# Side-chain changes in a minibinder against an actinomycete BPL/LPL domain

The binder covered a mixed surface on a BPL/LPL catalytic domain-containing protein from Actinomycetes: an exposed strand, a hydrophobic patch beside it, and several surrounding arginines. All structures were models, and all effects on binding were predicted from them rather than measured.

Target sequence: MELYREALGVGADQAFEVALAHAFVRRAGDGAGGSVLRVYRPTAPTVAFGRRDTSRPGFREAVGLVREAGFTPVVRAPGGRAVAYTEDSLVVDHIAAEEDSLAGMDARFTGYAEMWAGLLAEYGVDARVGAVPGEYCPGAHSVNARGRVKLVGTAQRILRRAWLFSAVAVFDGAEVLRPLLAEVYRALGLDFDGDSVGSIRAEAPALDLDAFESGLIGRYERRFGLAPANLDESVLTVARDLVDDHRL

Starting 64-residue binder: MSRWVLLMDFMEEFNAELLVSDDGVEGLFTIIPVSVDSDEILAQYPNLRFRKDPETGRWQVRVR

Predicted complex (target, then binder):
Amino acid sequence: MELYREALGVGADQAFEVALAHAFVRRAGDGAGGSVLRVYRPTAPTVAFGRRDTSRPGFREAVGLVREAGFTPVVRAPGGRAVAYTEDSLVVDHIAAEEDSLAGMDARFTGYAEMWAGLLAEYGVDARVGAVPGEYCPGAHSVNARGRVKLVGTAQRILRRAWLFSAVAVFDGAEVLRPLLAEVYRALGLDFDGDSVGSIRAEAPALDLDAFESGLIGRYERRFGLAPANLDESVLTVARDLVDDHRL
Amino acid sequence: MSRWVLLMDFMEEFNAELLVSDDGVEGLFTIIPVSVDSDEILAQYPNLRFRKDPETGRWQVRVR
Repeated sequence: MELYREALGVGADQAFEVALAHAFVRRAGDGAGGSVLRVYRPTAPTVAFGRRDTSRPGFREAVGLVREAGFTPVVRAPGGRAVAYTEDSLVVDHIAAEEDSLAGMDARFTGYAEMWAGLLAEYGVDARVGAVPGEYCPGAHSVNARGRVKLVGTAQRILRRAWLFSAVAVFDGAEVLRPLLAEVYRALGLDFDGDSVGSIRAEAPALDLDAFESGLIGRYERRFGLAPANLDESVLTVARDLVDDHRL
Repeated sequence: MSRWVLLMDFMEEFNAELLVSDDGVEGLFTIIPVSVDSDEILAQYPNLRFRKDPETGRWQVRVR
């Protein structure tokens, strides 16, 4: 599995970051390229709206609130609802080509949620798999602490012969995200409780993001084997063609 | 032929992509792209539960 750790750098278009995940799964679906893991920290604060959010009457108001908060609004690569993330978050995109791309959908949600919970438990977090009442981007396989706060959310994009399994982990900065998500979800007319927003740092105060990121990559390394890779034109060209689907 | 195999055949014919959320509501997928002539082709897949989102014009499929 190829490991990509490079973010696009400071001042990069956050819609292009999201388009890269989409580009990898399109490339895999076309039979060009193998399994990919991309692990990066966002270089700017972002709200990634679900495609289903863009059809809601309050969507334009929500986009305005995101911009006023100094966050970049984009349309996310996988399914789900609006998520917010920052430089203190970890984005993990897993892409694979697969002839029967739908068969493993439920197993991916269960199995990777258990992997995240197991990793967090190694650091002393009371990590559980399950929805948190009032959470942003609700999911039956959200990873939470104590059944009370969301730490990791997941979603998929599935093509005929490939899939994307995307995870966002909030390592720190939950206090910045809560008021913004409350305004965004109010504007969208969706249920939300700011008390559902957690961070990994709050549950494991001694852990730093470098150690957490290394622990996550270690879980993938043991299961799949990883070979470092760099972004090149084989995926960047595809992302340029896709970026307008994700730009707001 | 299973409903999942039929959905995969549909995805190939339309070059469709499914946006999958894990919310507690039934597994609702957004089909991308949407075709105006899809009603004739959707009749070939009677075991799939399609609906058209009236706000976006995009087809959605329920698998659960």

In the starting model, binder L18 and V20 paired through their backbones with target I158 and Q156. The binder's first helix lay against target L102 and R160, and a binder loop reached target P138 to H141. Each step was compared with the reference, the best design up to that point.

## The paired strand and its flanks

Step 1 combined E17→H and V20→L. Binder E17 had formed salt bridges with target R26 and R157 and a hydrogen bond to target H22, while binder V20 had rested against target M105, F109, Q156 and I158. Predicted affinity was essentially unchanged, and the reference stayed. The histidine hydrogen-bonded to R157, and the leucine kept the valine's partners. This suggested that position 17 did not need a negative charge and that position 20 had room for a larger aliphatic group.

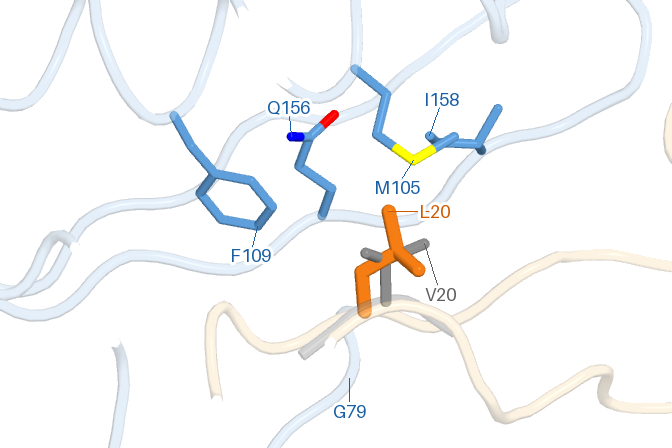
V20→L near target M105, F109, Q156 and I158, with the old side chain gray, the new one orange and target residues blue. The close-ups each come from a single predicted structure, whose polar contacts are dashed; only those that persist from model to model count as bonds in the text.

Step 2 made M11→D, D22→L and R64→N. Binder M11 had lain against target L102 and I158 to R160, and binder D22 had hydrogen-bonded to target A140 and H141. Binder R64 had no regular partner. The result was a large predicted loss, and the variant was dropped. No reliable binding arrangement emerged. A charge among hydrophobic groups and a leucine unable to form side-chain hydrogen bonds were both plausible causes.

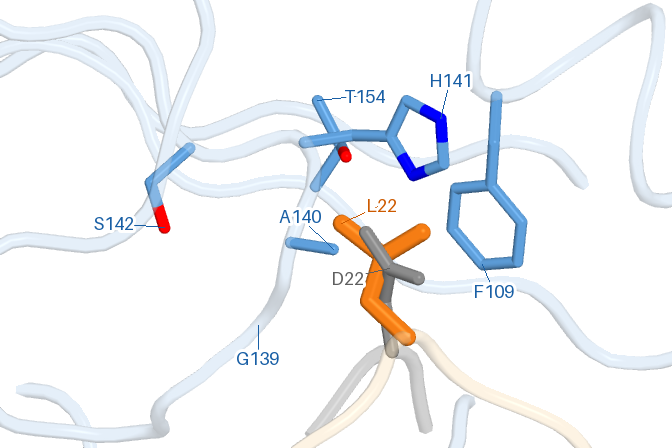
D22→L beside target F109, G139, A140 and H141.

Step 3 tested R64→K alone, at the binder's free C-terminus. The modelled interface neither improved nor deteriorated, so arginine stayed. The lysine also lacked a lasting target contact, as expected of a conservative change outside the interface.

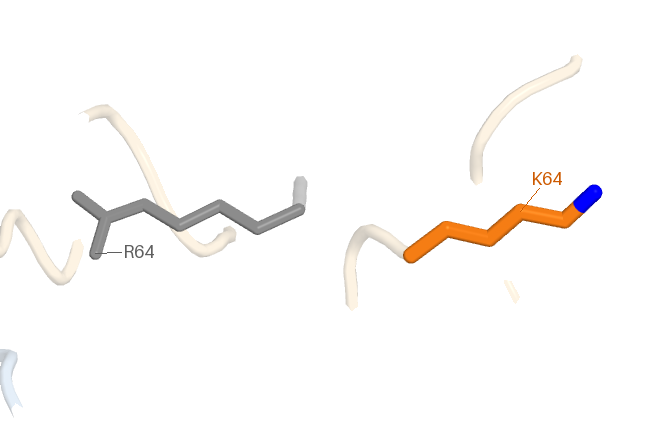
R64→K, with the old binder laid onto the new pose and no target residue near enough to draw.

In step 4, E17→K reversed the charge facing target R26 and R157, and D22→N neutralized the aspartate bonded to target A140 and H141. The pair was computed to be unfavorable and was discarded. The lysine sat near the like charge of R26. The asparagine kept the backbone bond to A140 but lost the other hydrogen bonds. Either repulsion or weaker anchoring could have accounted for the result.

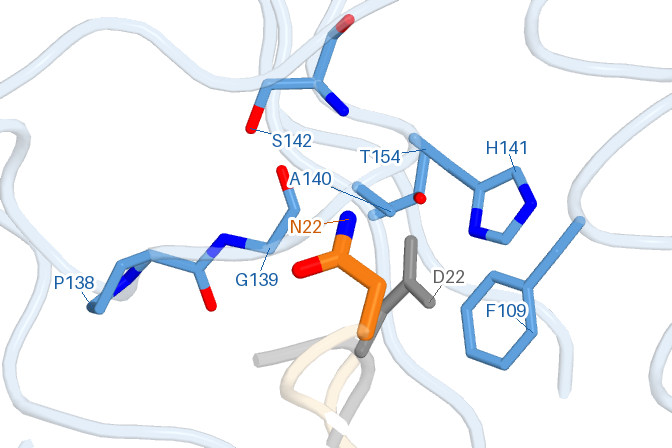
D22→N against target F109 and P138 to S142.

Step 5 introduced R58→F in the binder's last strand, where the arginine had made no consistent target contact. Predicted affinity held level, and the change was not kept. The ring leaned on target R51, a contact that apparently added little.

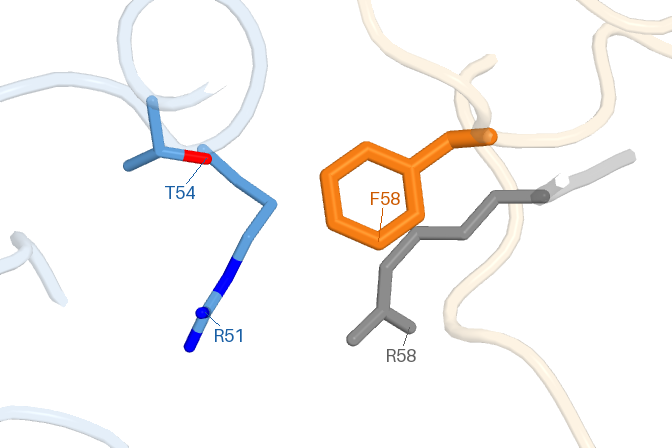
R58→F near target R51 and T54.

Step 6 brought together W4→F, E12→R and E17→W. Binder W4 had touched target M105, binder E12 had formed salt bridges with target R160 and R161, and binder E17 with target R26 and R157. The modelled interface deteriorated sharply, and the changes were rejected. The binder could not be placed with confidence. Removing both acids and adding a positive charge probably suited this arginine-rich surface poorly, although no single change was isolated.

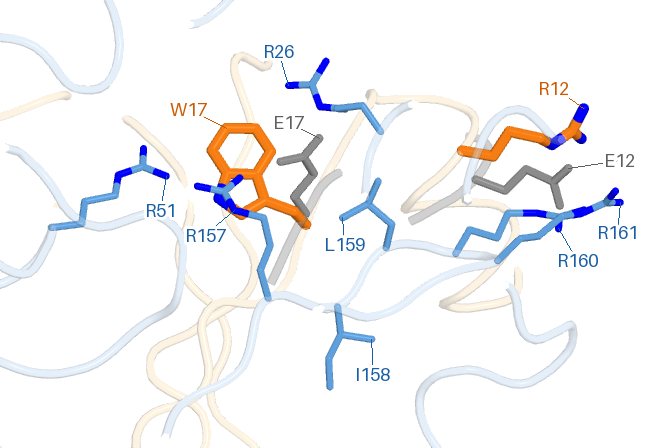
E17→W and E12→R near target R26, R51 and R157 to R161.

Step 7, L18→V, shortened a binder residue that met target I158 through both backbone and side chain. There was no appreciable predicted gain or loss, and leucine remained. The valine kept the backbone hydrogen bond but gave up the side-chain contact, suggesting that strand pairing mattered more here than side-chain length.

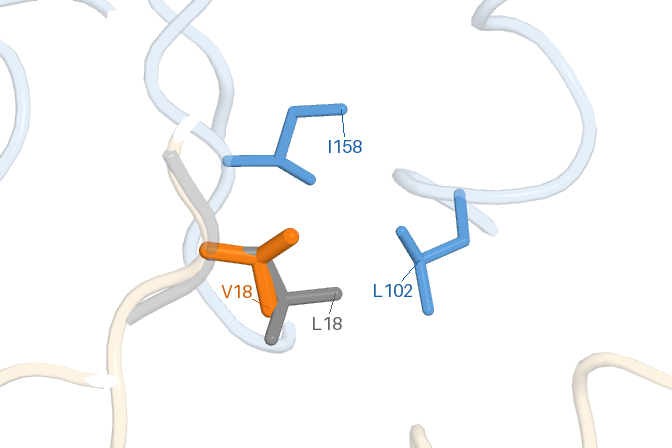
L18→V beside target L102 and I158.

## The loop after the paired strand

Step 8 made D23→N. The binder's aspartate had held a salt bridge with target R52 and a backbone hydrogen bond with target P138. The change was predicted to strengthen binding, and the variant became the reference. The asparagine only grazed P138, while binder W59 gained contact with target L102. That distant adjustment may have helped, but the local contacts did not explain the gain.

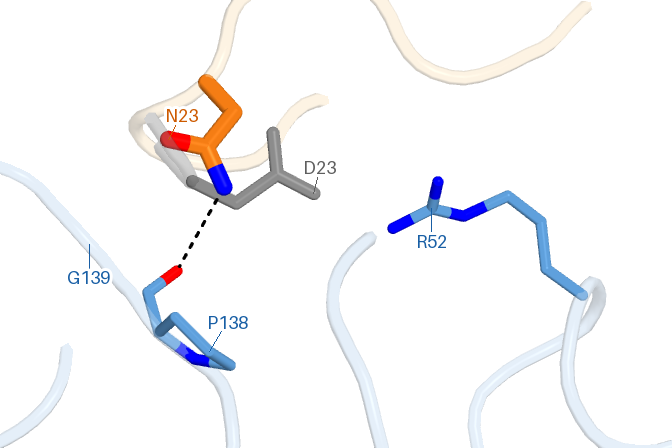
D23→N near target R52, P138 and G139.

Step 9 combined E26→M, I31→L and W59→F. Binder E26 had formed a salt bridge with target R52 and a hydrogen bond to the backbone of target G80. Binder I31 had touched target R26, and binder W59 had covered target L102 and M105. Predicted affinity fell, so the reference stood. The methionine lay against M105 instead, the leucine kept R26, and the phenylalanine made no sustained target contact. Losing the glutamate's polar bonds, the larger ring's coverage, or both was the likely cost.

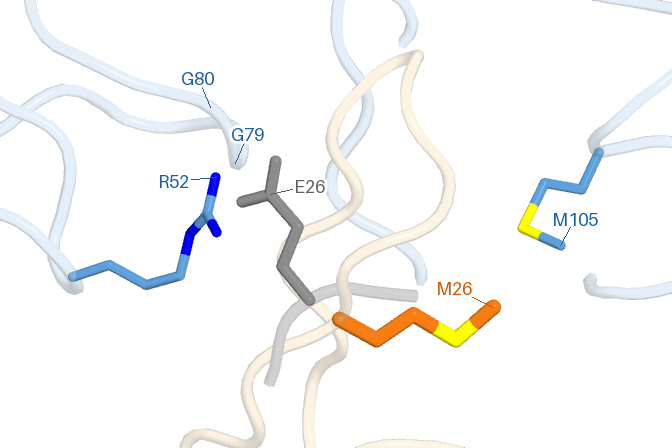
E26→M among target R52, G79, G80 and M105.

In step 10, L7→N replaced a binder helix residue resting on target L102, and E26→L replaced the acid bonded to target R52 and G80. This was computed to be strongly unfavorable and was not carried forward. Modelling gave no dependable complex. A polar group now occupied a hydrophobic position and a nonpolar group a charged one, and either mismatch could have been responsible.

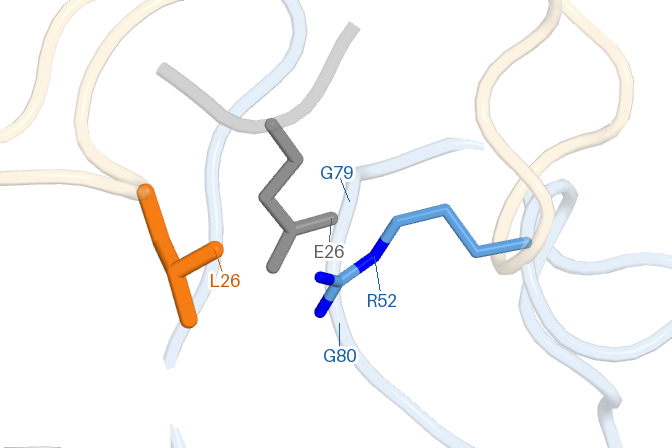
E26→L near target R52, G79 and G80, with the variant laid onto the earlier design's pose.

## The hydrophobic patch and the arginine rim

Step 11 made W4→V, E17→N and F29→Y. In this reference, binder W4 had no persistent target contact, binder E17 still paired with target R26 and R157, and binder F29 lay against target R51. The modelled interface improved, and all three changes entered the reference. The valine stayed clear of the target, and the asparagine hydrogen-bonded to R26 and R157. The tyrosine sat against target M105, D106 and F109 and hydrogen-bonded to D106. A ring with a polar tip suited that hydrophobic patch and its acidic edge, although the credit could not be divided among the changes.

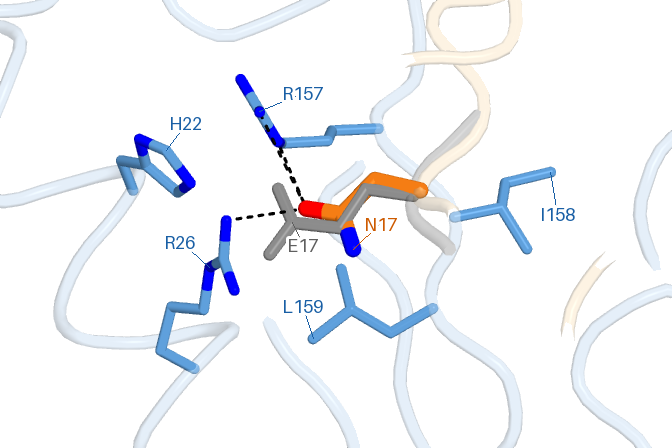
E17→N beside target H22, R26 and R157 to L159.

Step 12 paired M8→Q with the reversion N17→E. Binder M8 had touched target L102 and R160, and binder N17 had hydrogen-bonded to target R26 and R157. A large predicted loss followed, and the variant was set aside. The glutamine bonded to the backbone of R160, and the glutamate recovered its salt bridges and its bond to target H22. These contacts did not explain the loss.

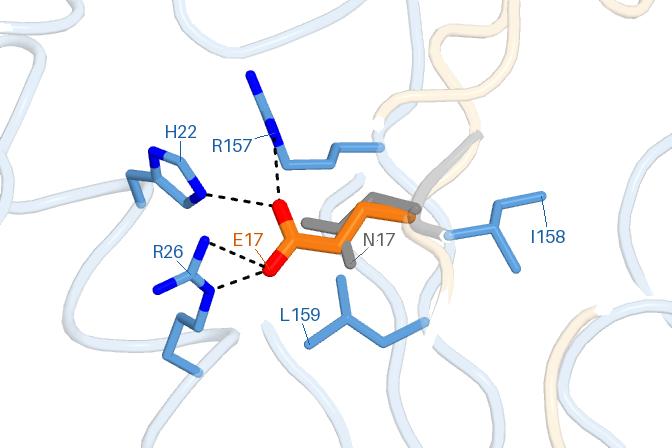
N17→E facing target H22, R26 and R157 to L159.

Step 13 again made M8→Q, removing the methionine next to target L102 and R160, this time with N23→D at the binder residue that grazed target P138. Predicted affinity rose, and this design became the reference. The glutamine only brushed target D100, L102 and R160. The aspartate restored the salt bridge to target R52, and neighboring binder D22 regained a backbone bond to target A140.

Glutamine was therefore tolerated at position 8, which pointed to N17→E as the likelier liability in step 12. Since opposite changes at position 23 had each accompanied a predicted gain, the preference there appeared to depend on the rest of the binder.

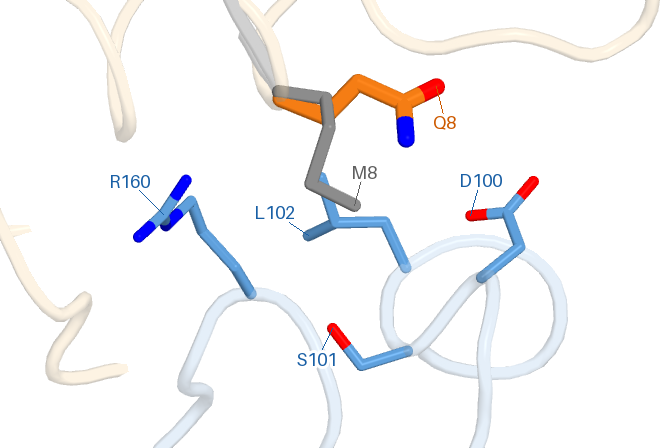
M8→Q near target D100, S101, L102 and R160.

## The periphery and the strand edge

Step 14 introduced V25→K, Q44→R and R58→G at binder positions without regular target contacts. The combination was predicted to weaken binding greatly and was rejected. The new residues did not engage the target either, but binder D39 lost its salt bridge with target R157, and binder I41 left target R51. The effect was presumably indirect, perhaps from glycine loosening a strand or from new positive charges near a basic surface.

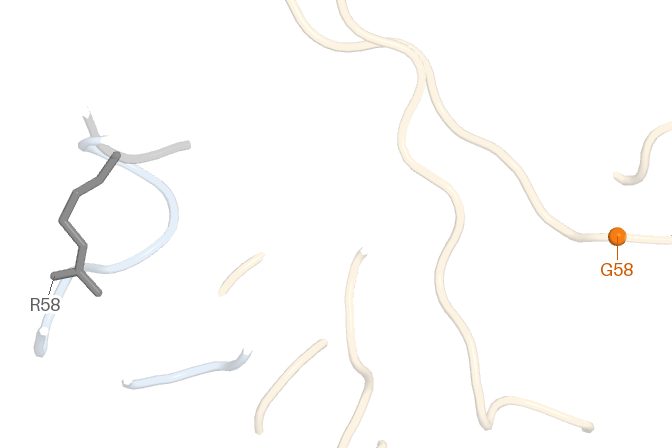
R58→G, with the old binder laid onto the new pose and no target residue within drawing range.

Step 15 tested Q60→L alone, at a binder strand position with no lasting target partner. Predicted affinity fell steeply, and glutamine was retained. The leucine did not engage the target, but the binder shifted, and its Y29 lost target M105, D106 and F109. That displacement probably underlay the loss, though the contacts did not show why leucine caused it.

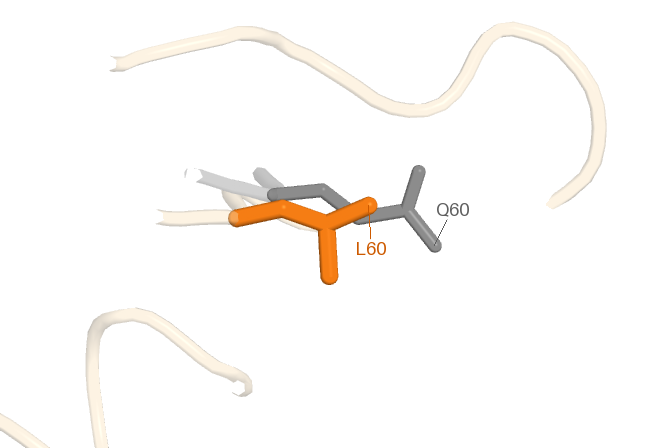
Q60→L, with no target residue close enough to be drawn.

Step 16 combined N17→A and V25→D. In this reference, binder N17 rested on target L159, and binder V25 had no consistent partner. The modelled interface deteriorated markedly, leaving the reference in place. The alanine only skimmed target R157 to L159, the aspartate found no partner, and binder V20 lost contact with target I158. Too small a side chain at 17 or a disturbed loop at 25 could each have contributed.

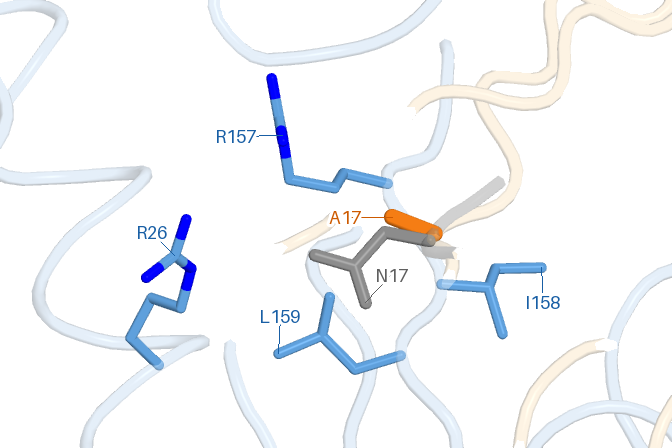
N17→A beside target R26 and R157 to L159.

## The complex as a whole

The best design came from step 13 and carried W4→V, M8→Q, E17→N and F29→Y, with position 23 back at aspartate. Its interface was modelled with confidence, and its predicted binding was far stronger than that of the starting design.

Final sequence: MSRVVLLQDFMEEFNANLLVSDDGVEGLYTIIPVSVDSDEILAQYPNLRFRKDPETGRWQVRVR

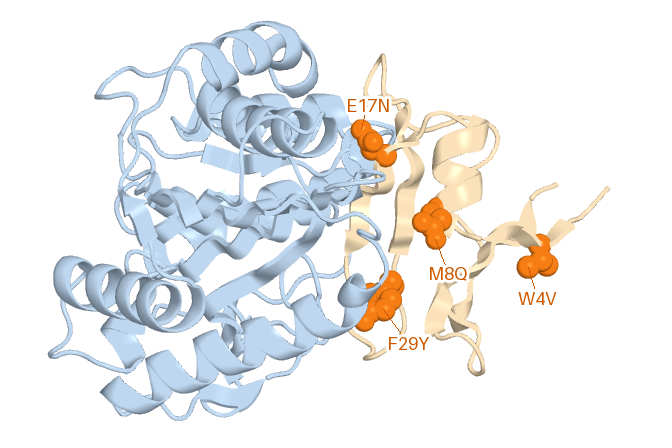
The final complex, with the target pale blue, the binder pale orange and side chains that differ from the start as orange spheres.

The predictions favored a binder strand paired with target Q156 and I158, with aliphatic side chains at binder positions 18 and 20. The best model covered target L102, M105 and F109 with binder L7, V20, Y29, I31 and W59, and placed binder M11 against target L159. Its polar anchors were binder D22 at target A140 and H141, and binder E12, D23 and D39 at the target's arginines. Position 23 also accepted asparagine. At position 17, neutral asparagine featured in the best designs, despite the salt bridges available to glutamate.

Mostly on the evidence of combined changes, the predictions disfavored positive charges facing the arginines, polar residues at binder positions 7 and 11, and replacement of binder D22, E26 or W59. They also favored keeping binder Q60 and treating V25 with caution, since changes away from direct contacts could still disturb the modelled interface.